The target was EPO02_10025, a small bacterial protein of the UPF0235 family. Its binding site lay mainly along a helical surface and the adjoining loops, where acidic, basic and hydrophobic side chains sat close together.

Target sequence: MAGKAAARPQATLSVRVQPRASRNEVAGLVGDQLKIKLTAPPVEGEANDACLKFLADLLDLAPSRLEILRGEHSRTKLIRITGLTQAEVTALLAKNV

The binder was an antibody Fv, numbered here sequentially along each chain.

Starting design: VH: QVQLVQSGAEVKKPGSSVKVSCKASGGLSDIRILSWVRQAPGQGLEWMGWIKISVNQKNYAQKFQGRVIITADESSNTAYMELNSLKSEDTAVYYCAKLDFTPRDDDDPDNERALPIWGQGTMVTVSS VL: DIVLTQTPLSLPVSLGDQASISCRSSQSLLDSDGNTYLHWYLQKPGQSPKLLIYKVSNRFSGVPDRFSGSGSGTDFTLKISRVEAEDLGVYFCSQIDSNLRTTFGAGTKLELK

Here is the predicted structure of the unmutated complex.
Amino acid sequence: MAGKAAARPQATLSVRVQPRASRNEVAGLVGDQLKIKLTAPPVEGEANDACLKFLADLLDLAPSRLEILRGEHSRTKLIRITGLTQAEVTALLAKNV
Amino acid sequence: QVQLVQSGAEVKKPGSSVKVSCKASGGLSDIRILSWVRQAPGQGLEWMGWIKISVNQKNYAQKFQGRVIITADESSNTAYMELNSLKSEDTAVYYCAKLDFTPRDDDDPDNERALPIWGQGTMVTVSS
Amino acid sequence: DIVLTQTPLSLPVSLGDQASISCRSSQSLLDSDGNTYLHWYLQKPGQSPKLLIYKVSNRFSGVPDRFSGSGSGTDFTLKISRVEAEDLGVYFCSQIDSNLRTTFGAGTKLELK
């Protein structure tokens, strides 16, 4: 009888979004909060989709590994990241910011 | 299939700069990461750096840190590599190449990380 | 700081010969995702490099089945079962790390005796 697969690690990331920027880019990292600029308008669905796509590209993750836990209507969003530990996310941010 | 077409050969003096262009015929939207590689005459291949276009993120080889600037302009479907403070040892053919890197689902990450598509190369000659 | 050492640097052959090229890495190329990102390129005179084999043993599209790659860890081999004139040129192995930084071997020139 095969044992159950281990649960995948999960991490969270706080993100602050500046919409209507001239280009998509990292604006900084203050404490645990990643600040990003997005060209997308501050229309909720578009800004959310652009945010998730940006983070997937930045962290080299499949988009299915990212979801918004909180802040769907806010410039500050809490993102769940599946398949990485919190330490791994911290290392990826340090490398890419 | 995307084609990468580079700018023409250049002759430069020591101390000057060169900016090589790389235009994607199918557009840059299909290129997540574009790499630059050079080859001195009769020598091997030397990786210079990459740009992750959608997030404007760059990574340079240590040897070129401070002298190389890699950029992309999505509106013209063109990427650029600028090398400053040129020396005679910078005489080389400069290539752009598409890195085949596509993250997939968590359970089946299929990532080739190879360079399947290269530009034709740009000869840069640095001489006094 | 991964160094790839190719041997031999020059490989004289006759058409129809089997050829074997070695690439050795200064450290294991097994990535944390379980893949080994060791690739082979062929550069013919006056041309850009062309991808031949990716991830140790996978032939790129259009590459004849006389080309095969093998190996693991630090020791890798490219074999050509029957060399044809179109196979002449310089072969490079390469690796790419988890930060997508690439290094290349010095190359092996496959040339006629």
């Amino acid at each position: 009888m095969a044992g159950k697969a281990a649960a995948r690690p999960q991490a969270t990331l706080s993100v602050r979004v500046q919409p209507r920027a001239s280009r998509n880019e990292v604006a900084g990292l203050v404490g645990d909060q990643l600040k990003i600029k997005l060209t997308a308008p501050p229309v909720e669905g578009e800004a959310n989709d652009a945010c998730l796509k940006f983070l997937a590209d930045l962290l080299d993750l499949a988009p299915s590994r990212l979801e918004i836990l909180r802040g769907e209507h806010s410039r500050t969003k809490l993102i769940r990241i599946t398949g990485l530990t919190q330490a791994e996310v911290t290392a990826l941010l340090a490398k890419n910011v | 299939q995307v084609q990468l077409v580079q700018s023409g050969a250049e002759v430069k003096k020591p101390g000057s700069s060169v900016k090589v262009s790389c235009k994607a015929s199918g557009g840059l939207s299909d290129i997540r990461i574009l790499s630059w590689v050079r080859q001195a005459p009769g020598q091997g291949l030397e990786w210079m750096g990459w740009i992750k276009i959608s997030v404007n993120q760059k990574n340079y080889a240590q040897k070129f840190q401070g002298r190389v600037i890699i950029t992309a302009d999505e509106s013209s479907n063109t990427a650029y590599m600028e090398l400053n403070s040129l020396k005679s040892e910078d005489t080389a053919v400069y290539y752009c190449a598409k890195l085949d890197f596509t993250p997939r689902d968590d359970d089946d990450p299929d990532n080739e990380r190879a360079l399947p598509i290269w530009g034709q190369g740009t000869m840069v000659t640095v001489s006094s | 700081d991964i160094v790839l050492t190719q041997t031999p640097l020059s490989l004289p052959v006759s058409l129809g010969d089997q050829a074997s090229i070695s690439c050795r890495s200064s450290q294991s190329l097994l990535d944390s995702d379980g893949n080994t990102y060791l690739h082979w390129y062929l550069q013919k005179p006056g041309q850009s490099p062309k991808l031949l084999i990716y991830k140790v043993s996978n032939r790129f599209s259009g590459v004849p089945d006389r080309f095969s790659g093998s190996g693991s860890g630090t020791d890798f081999t490219l074999k050509i079962s029957r060399v044809e004139a179109e196979d002449l040129g310089v072969y490079f192995c390469s690796q790419i790390d988890s930060n997508l930084r690439t290094t290349f071997g010095a190359g092996t020139k496959l040339e006629l005796k």

All structures and outcomes here came from computational prediction, and real binding may differ.

In the starting design, heavy-chain R32 in CDR-H1 formed a salt bridge with target D57. In CDR-H2, K52 paired with target D60, S54 hydrogen-bonded to target D57, V55 lay against target F54, D57 and L58, and Q57 hydrogen-bonded to target N96. In CDR-H3, F101 and P103 rested on target D60, with P103 also meeting target L61, while D105 and D106 reached target S64 and R8, respectively. Light-chain N99 in CDR-L3 hydrogen-bonded to target K95.

The first trial, heavy-chain S54D/R104L, ranked far lower than the starting design. The variant could not be placed reliably on the target. Serine 54 had hydrogen-bonded to target D57, whereas R104 in CDR-H3 had only grazed target A62. An aspartate at 54 would bring like charges together, a plausible cause, although the paired substitutions left this uncertain.

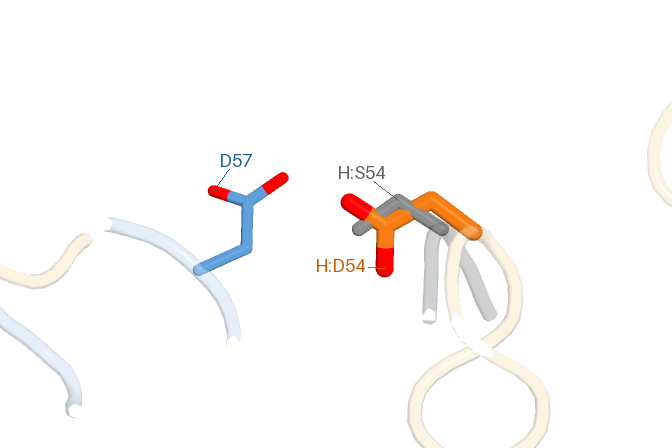
Heavy-chain S54D overlaid on the earlier pose near target D57, with the old side chain gray, the new one orange and target residues blue. Dashes in these pictures mark polar contacts in a single prediction; the description keeps to bonds found in a majority of the models.

In the second trial, heavy-chain S54Y/V55I/R104L/D107Q ranked higher and became the best design so far. Y54 gave up the serine's bond to target D57 but lay against target N24, K53 and F54, hydrogen-bonding to the backbone of A50 and, through its own backbone, to N24. Tyrosine suits such a mixed surface because it combines a broad ring with a polar tip. I55 kept the valine's partners, L104 remained peripheral, and Q107 lost the aspartate's faint contact with target R8. Light-chain S98 gained a backbone hydrogen bond to target K95. Position 54 changed most visibly, but no substitution was isolated. Since R104L appeared here too, S54D became the likelier cause of the previous result.

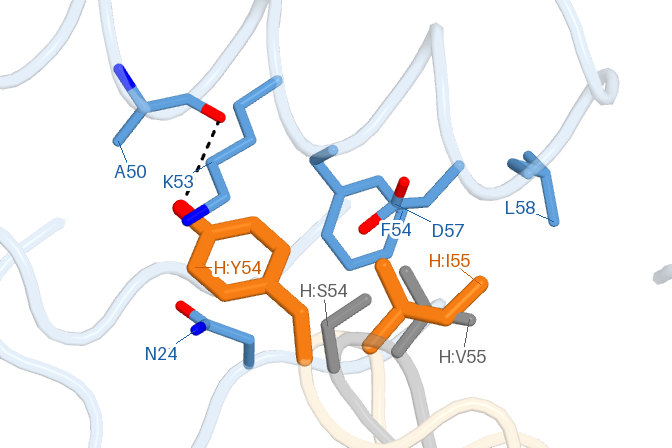
Heavy-chain S54Y/V55I with target N24, A50, K53, F54, D57 and L58.

Heavy-chain R32Q, the third trial, ranked far lower than the best design so far. R32 had both leaned against target D57 and formed a salt bridge with it, and with glutamine no dependable binding arrangement emerged. Glutamine can donate hydrogen bonds but is shorter and uncharged. Because this substitution stood alone, it showed that R32 mattered, probably through that charge pairing.

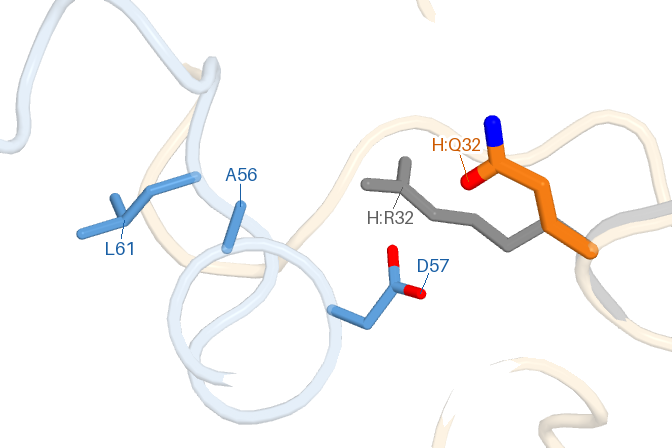
Heavy-chain R32Q overlaid on the earlier pose near target A56, D57 and L61.

The fourth trial combined heavy-chain Y54S/Q57N/L104I/Q107D and also ranked far lower. Its placement was uncertain. The tyrosine ring was gone, and the shorter asparagine may not have reached the backbone of target N96 as Q57 had. The CDR-H3 positions had contributed little direct contact. Serine 54 had been workable in the starting design, so its return need not explain the whole drop.

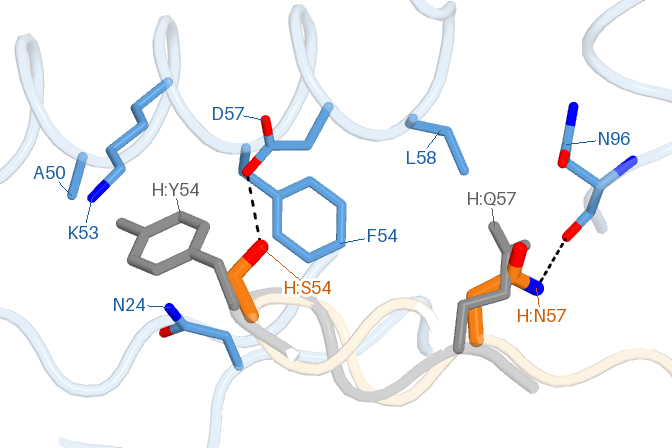
Heavy-chain Y54S/Q57N with target N24, A50, K53, F54, D57, L58 and N96.

With heavy-chain Q57K/L104G/D106E/Q107D, the fifth trial fell far lower in rank as well. No trustworthy complex was predicted. Besides Q57's bond to target N96, only marginal contacts were at stake: L104 near target A62 and R65, and D106 near target R8 and R65. Glycine might have loosened CDR-H3, but the contacts did not single out a cause.

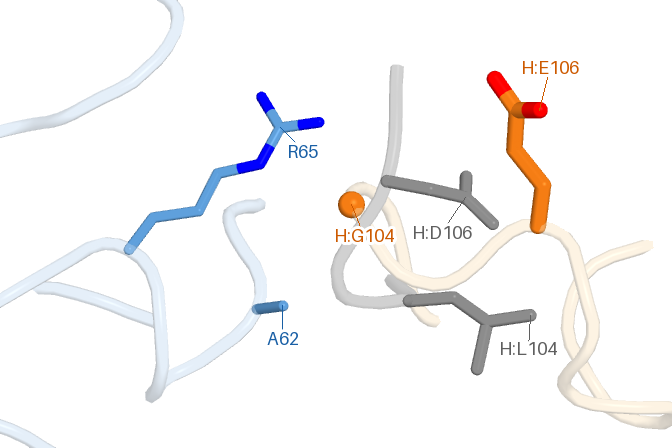
Heavy-chain L104G/D106E overlaid on the earlier pose near target A62 and R65.

The sixth trial, heavy-chain N56Y, ranked higher and was carried forward. The asparagine in CDR-H2 had only brushed target R23, N24 and E25, whereas the tyrosine settled against R23. Aromatic rings pair well with arginine's flat, charged end and with its hydrocarbon stem, which may explain the gain. It came despite the loss of the bond between light-chain S98 and target K95.

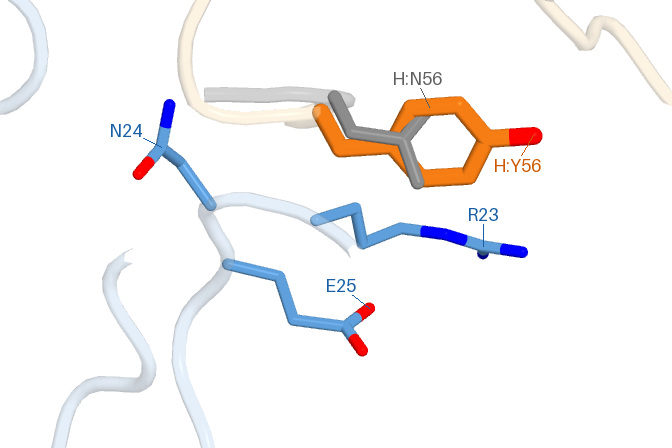
Heavy-chain N56Y with target R23, N24 and E25.

Heavy-chain Y54V/Y56N/L104E ranked far lower in the seventh trial. It removed both CDR-H2 tyrosines, one spanning target N24, A50, K53 and F54 and the other covering target R23. It also put an acid where L104 had skimmed target A62 and P63, close to the acidic stretch of the site. Any of these could have contributed to the failure to find a reliable fit.

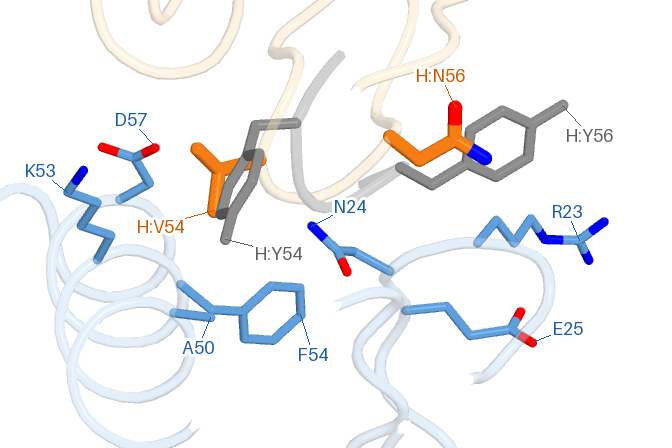
Heavy-chain Y54V/Y56N with target R23, N24, E25, A50, K53, F54 and D57.

In the eighth trial, heavy-chain Y54G/D106F ranked far lower. The prediction again left the binder's position unresolved. Glycine offered nothing to replace the tyrosine's ring or hydroxyl, and phenylalanine could not preserve the salt bridge that D106 then made with target R8. The two effects could not be separated.

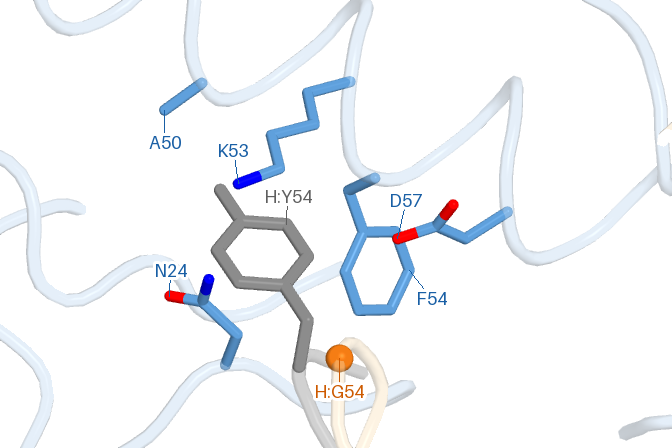
Heavy-chain Y54G with target N24, A50, K53, F54 and D57.

The ninth trial, heavy-chain D30N/Y56N, ranked lower, though less drastically. Position 30 in CDR-H1 had no lasting target contact with either side chain. At 56, the ring's contact with target R23 gave way to a glancing approach to R23 and N24. This reversal agreed with the sixth trial: tyrosine helped here, although asparagine could still support the complex.

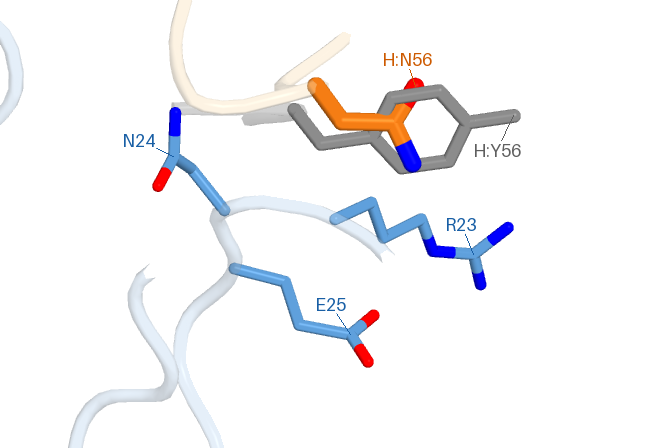
Heavy-chain Y56N with target R23, N24 and E25.

Heavy-chain Q57K/P103F ranked higher in the tenth trial, giving a new best design so far. K57 retained the glutamine's contact and hydrogen bond with target N96 and added a bond to that residue's backbone. F103 met target D60 and L61, as proline had, but offered a larger nonpolar surface to the leucine. The hydrogen bond to target K95 passed from light-chain N99 to the backbone of light-chain S98. Either substitution could have helped, and the result showed that Q57K, also present in the fifth trial, was not harmful in every setting.

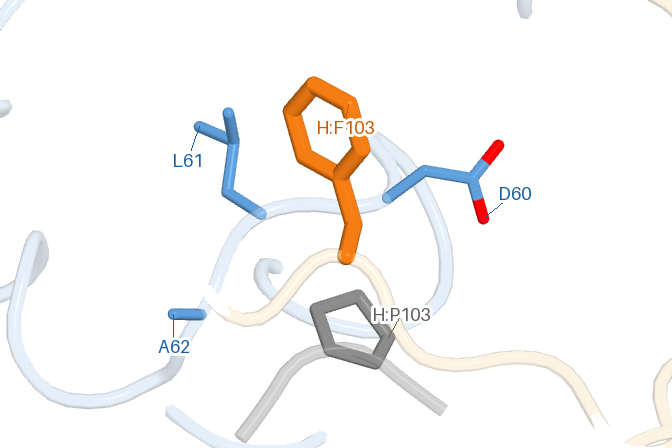
Heavy-chain P103F with target D60, L61 and A62.

The eleventh trial joined heavy-chain K52L/Y56T/K57E with light-chain N99V and ranked far lower. No convincing arrangement was found. K52 had bridged to target D60 and hydrogen-bonded to the backbone of target D57, neither of which a leucine side chain can do. Y56's contact with target R23 and K57's bonds to target N96 were also at risk, while N99 had been only loosely near target K95. Making CDR-H2 less positive beside an acidic patch was a reasonable, but unisolated, explanation.

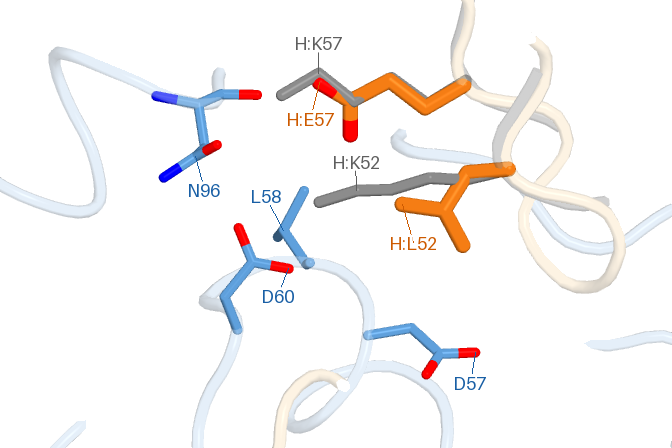
Heavy-chain K52L/K57E overlaid on the earlier pose near target D57, L58, D60 and N96.

Light-chain L100K alone, in the twelfth trial, ranked far lower. The leucine in CDR-L3 had made no consistent target contact, and the lysine gained a salt bridge with target D60, while light-chain S98 lost its bond to target K95. Perhaps the new charge crowded heavy-chain K52, already paired with D60, or the leucine had supported the binder's own loops. An added salt bridge was evidently no guarantee of a better design.

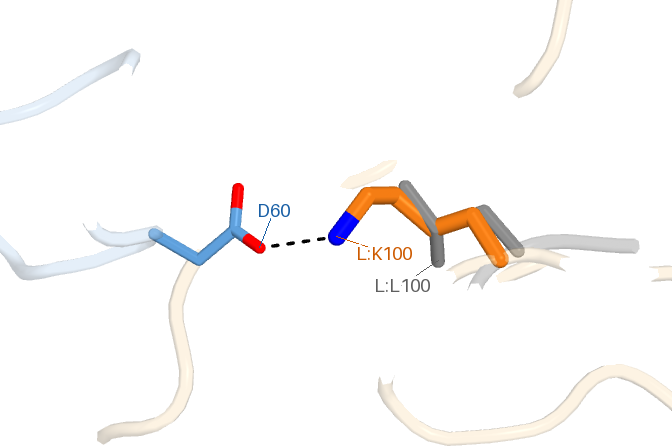
Light-chain L100K with target D60.

For the thirteenth trial, heavy-chain Y56E/F101Y/L104K with light-chain S98Q, the rank was again far lower. The complex could not be modelled with confidence. The substitutions removed the ring against target R23, added a hydroxyl to the ring against target D60, and put a charge near target A62. S98 had bonded to target K95 through its backbone, which glutamine could in principle also do. Responsibility remained unclear.

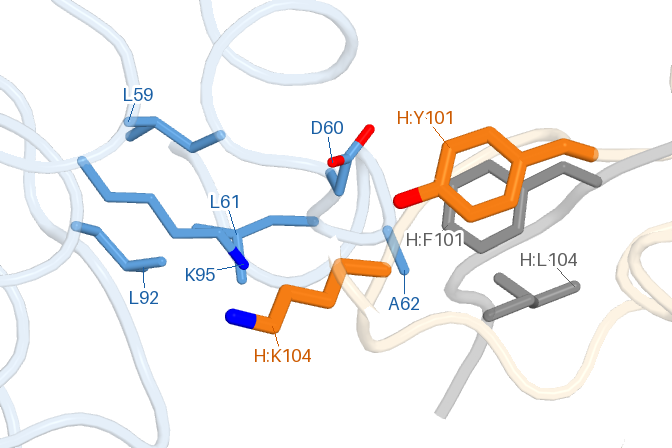
Heavy-chain F101Y/L104K overlaid on the earlier pose near target L59, D60, L61, A62, L92 and K95.

Heavy-chain Y56K/L104F, the fourteenth trial, ranked far lower. It too lacked a reliable placement. A lysine at 56 would face the like-charged target R23 where the tyrosine had rested, and phenylalanine added bulk where L104 had just reached target A62. Repulsion and crowding were both possible.

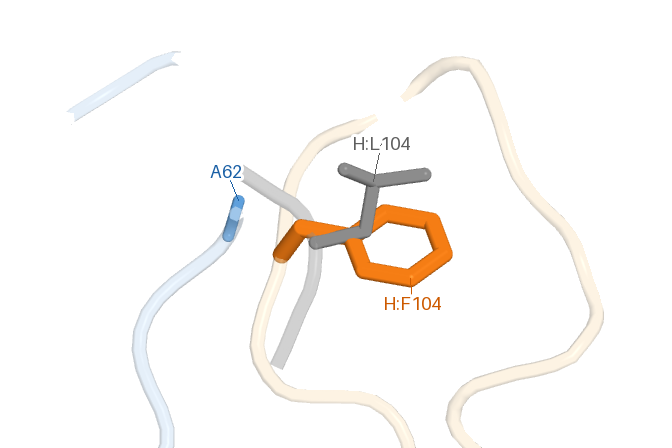
Heavy-chain L104F overlaid on the earlier pose near target A62.

In the fifteenth trial, heavy-chain Y54R/D110N ranked far lower. R54 kept the backbone bond to target N24 and gained a salt bridge with target D57, but lost the tyrosine's contact with target F54 and its bond to target A50, and sat close to the positive target K53. Heavy-chain K52 lost its bond to the backbone of target D57, while heavy-chain L104 gained contact with target L92. Position 110 in CDR-H3 stayed out of contact, so the poorer match at 54 was the likelier cause.

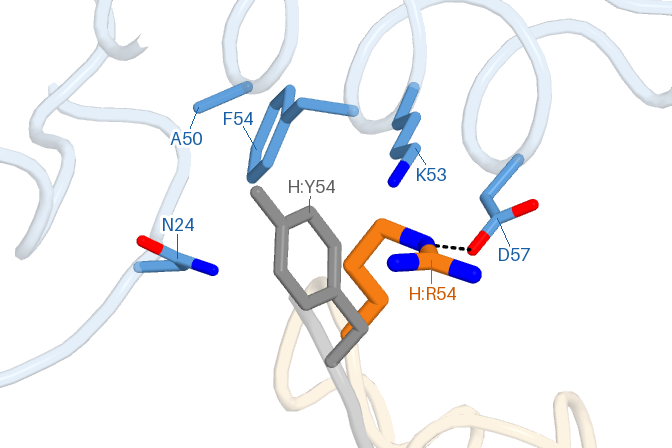
Heavy-chain Y54R with target N24, A50, K53, F54 and D57.

The sixteenth trial, heavy-chain D108S/E112I with light-chain D97T, ranked higher and was kept. None of these CDR-H3 and CDR-L3 positions touched the target steadily, before or after. Elsewhere, heavy-chain K57 gained contact with target L58 but lost its bond to the backbone of target N96, heavy-chain F103 left target D60, and light-chain S98 lost its bond to target K95. These shifts did not explain the improvement. Each substitution removed a negative charge, which may have eased the approach to the acidic patch or altered the loops' shape.

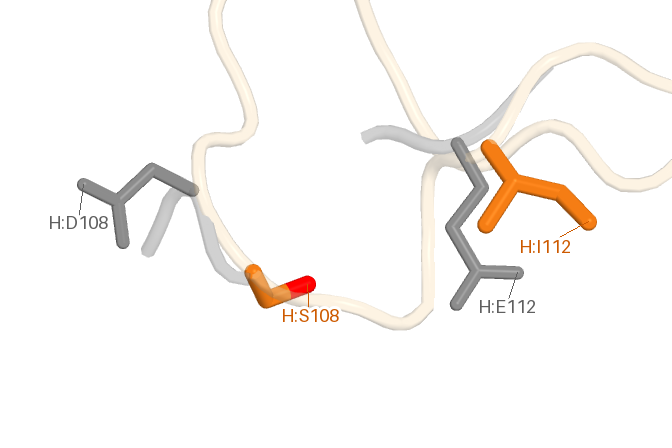
Heavy-chain D108S/E112I, with no target residue near enough to be drawn.

This was the best design overall, ranking far higher than the start, with a confidently predicted interface. It carried heavy-chain S54Y/V55I/N56Y/Q57K/P103F/R104L/D107Q/D108S/E112I and light-chain D97T.

Final design: VH: QVQLVQSGAEVKKPGSSVKVSCKASGGLSDIRILSWVRQAPGQGLEWMGWIKIYIYKKNYAQKFQGRVIITADESSNTAYMELNSLKSEDTAVYYCAKLDFTFLDDQSPDNIRALPIWGQGTMVTVSS VL: DIVLTQTPLSLPVSLGDQASISCRSSQSLLDSDGNTYLHWYLQKPGQSPKLLIYKVSNRFSGVPDRFSGSGSGTDFTLKISRVEAEDLGVYFCSQITSNLRTTFGAGTKLELK

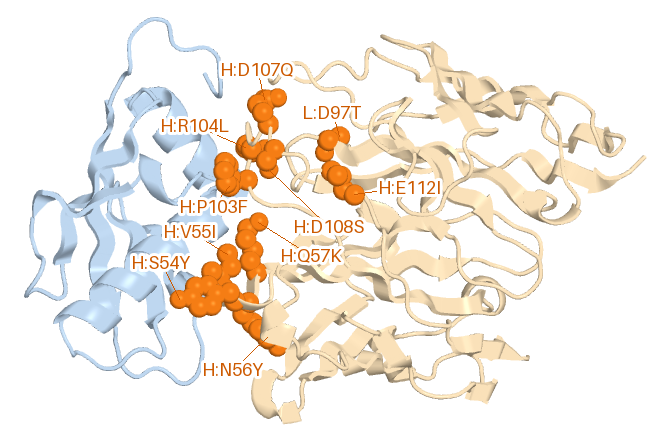
The whole final complex, with the target pale blue, the binder pale orange and side chains that differ from the start as orange spheres.

For this target, the predictions favored a heavy-chain interface centered on target D57 and D60, with R32 finally bridging to both and K52 to D60. Beside these positive charges, they favored tyrosine at heavy-chain 54 against target N24, K53 and F54, and tyrosine at 56 against target R23. Aliphatic I55 covered target F54 and L58, and the long, hydrogen-bonding K57 reached target N96. In CDR-H3, aromatic F101 and F103 covered target D60 to A62, L104 hydrogen-bonded backbone to backbone with target D60, and acidic D105 paired with target R65. The support for individual residues was most direct for R32 and Y56, since the others were changed only in combination or not at all.

The predictions argued against neutralizing heavy-chain R32, putting either charge at heavy-chain 54 or 56, and introducing lysine at light-chain 100. They also tentatively favored fewer acidic side chains in the surrounding loops.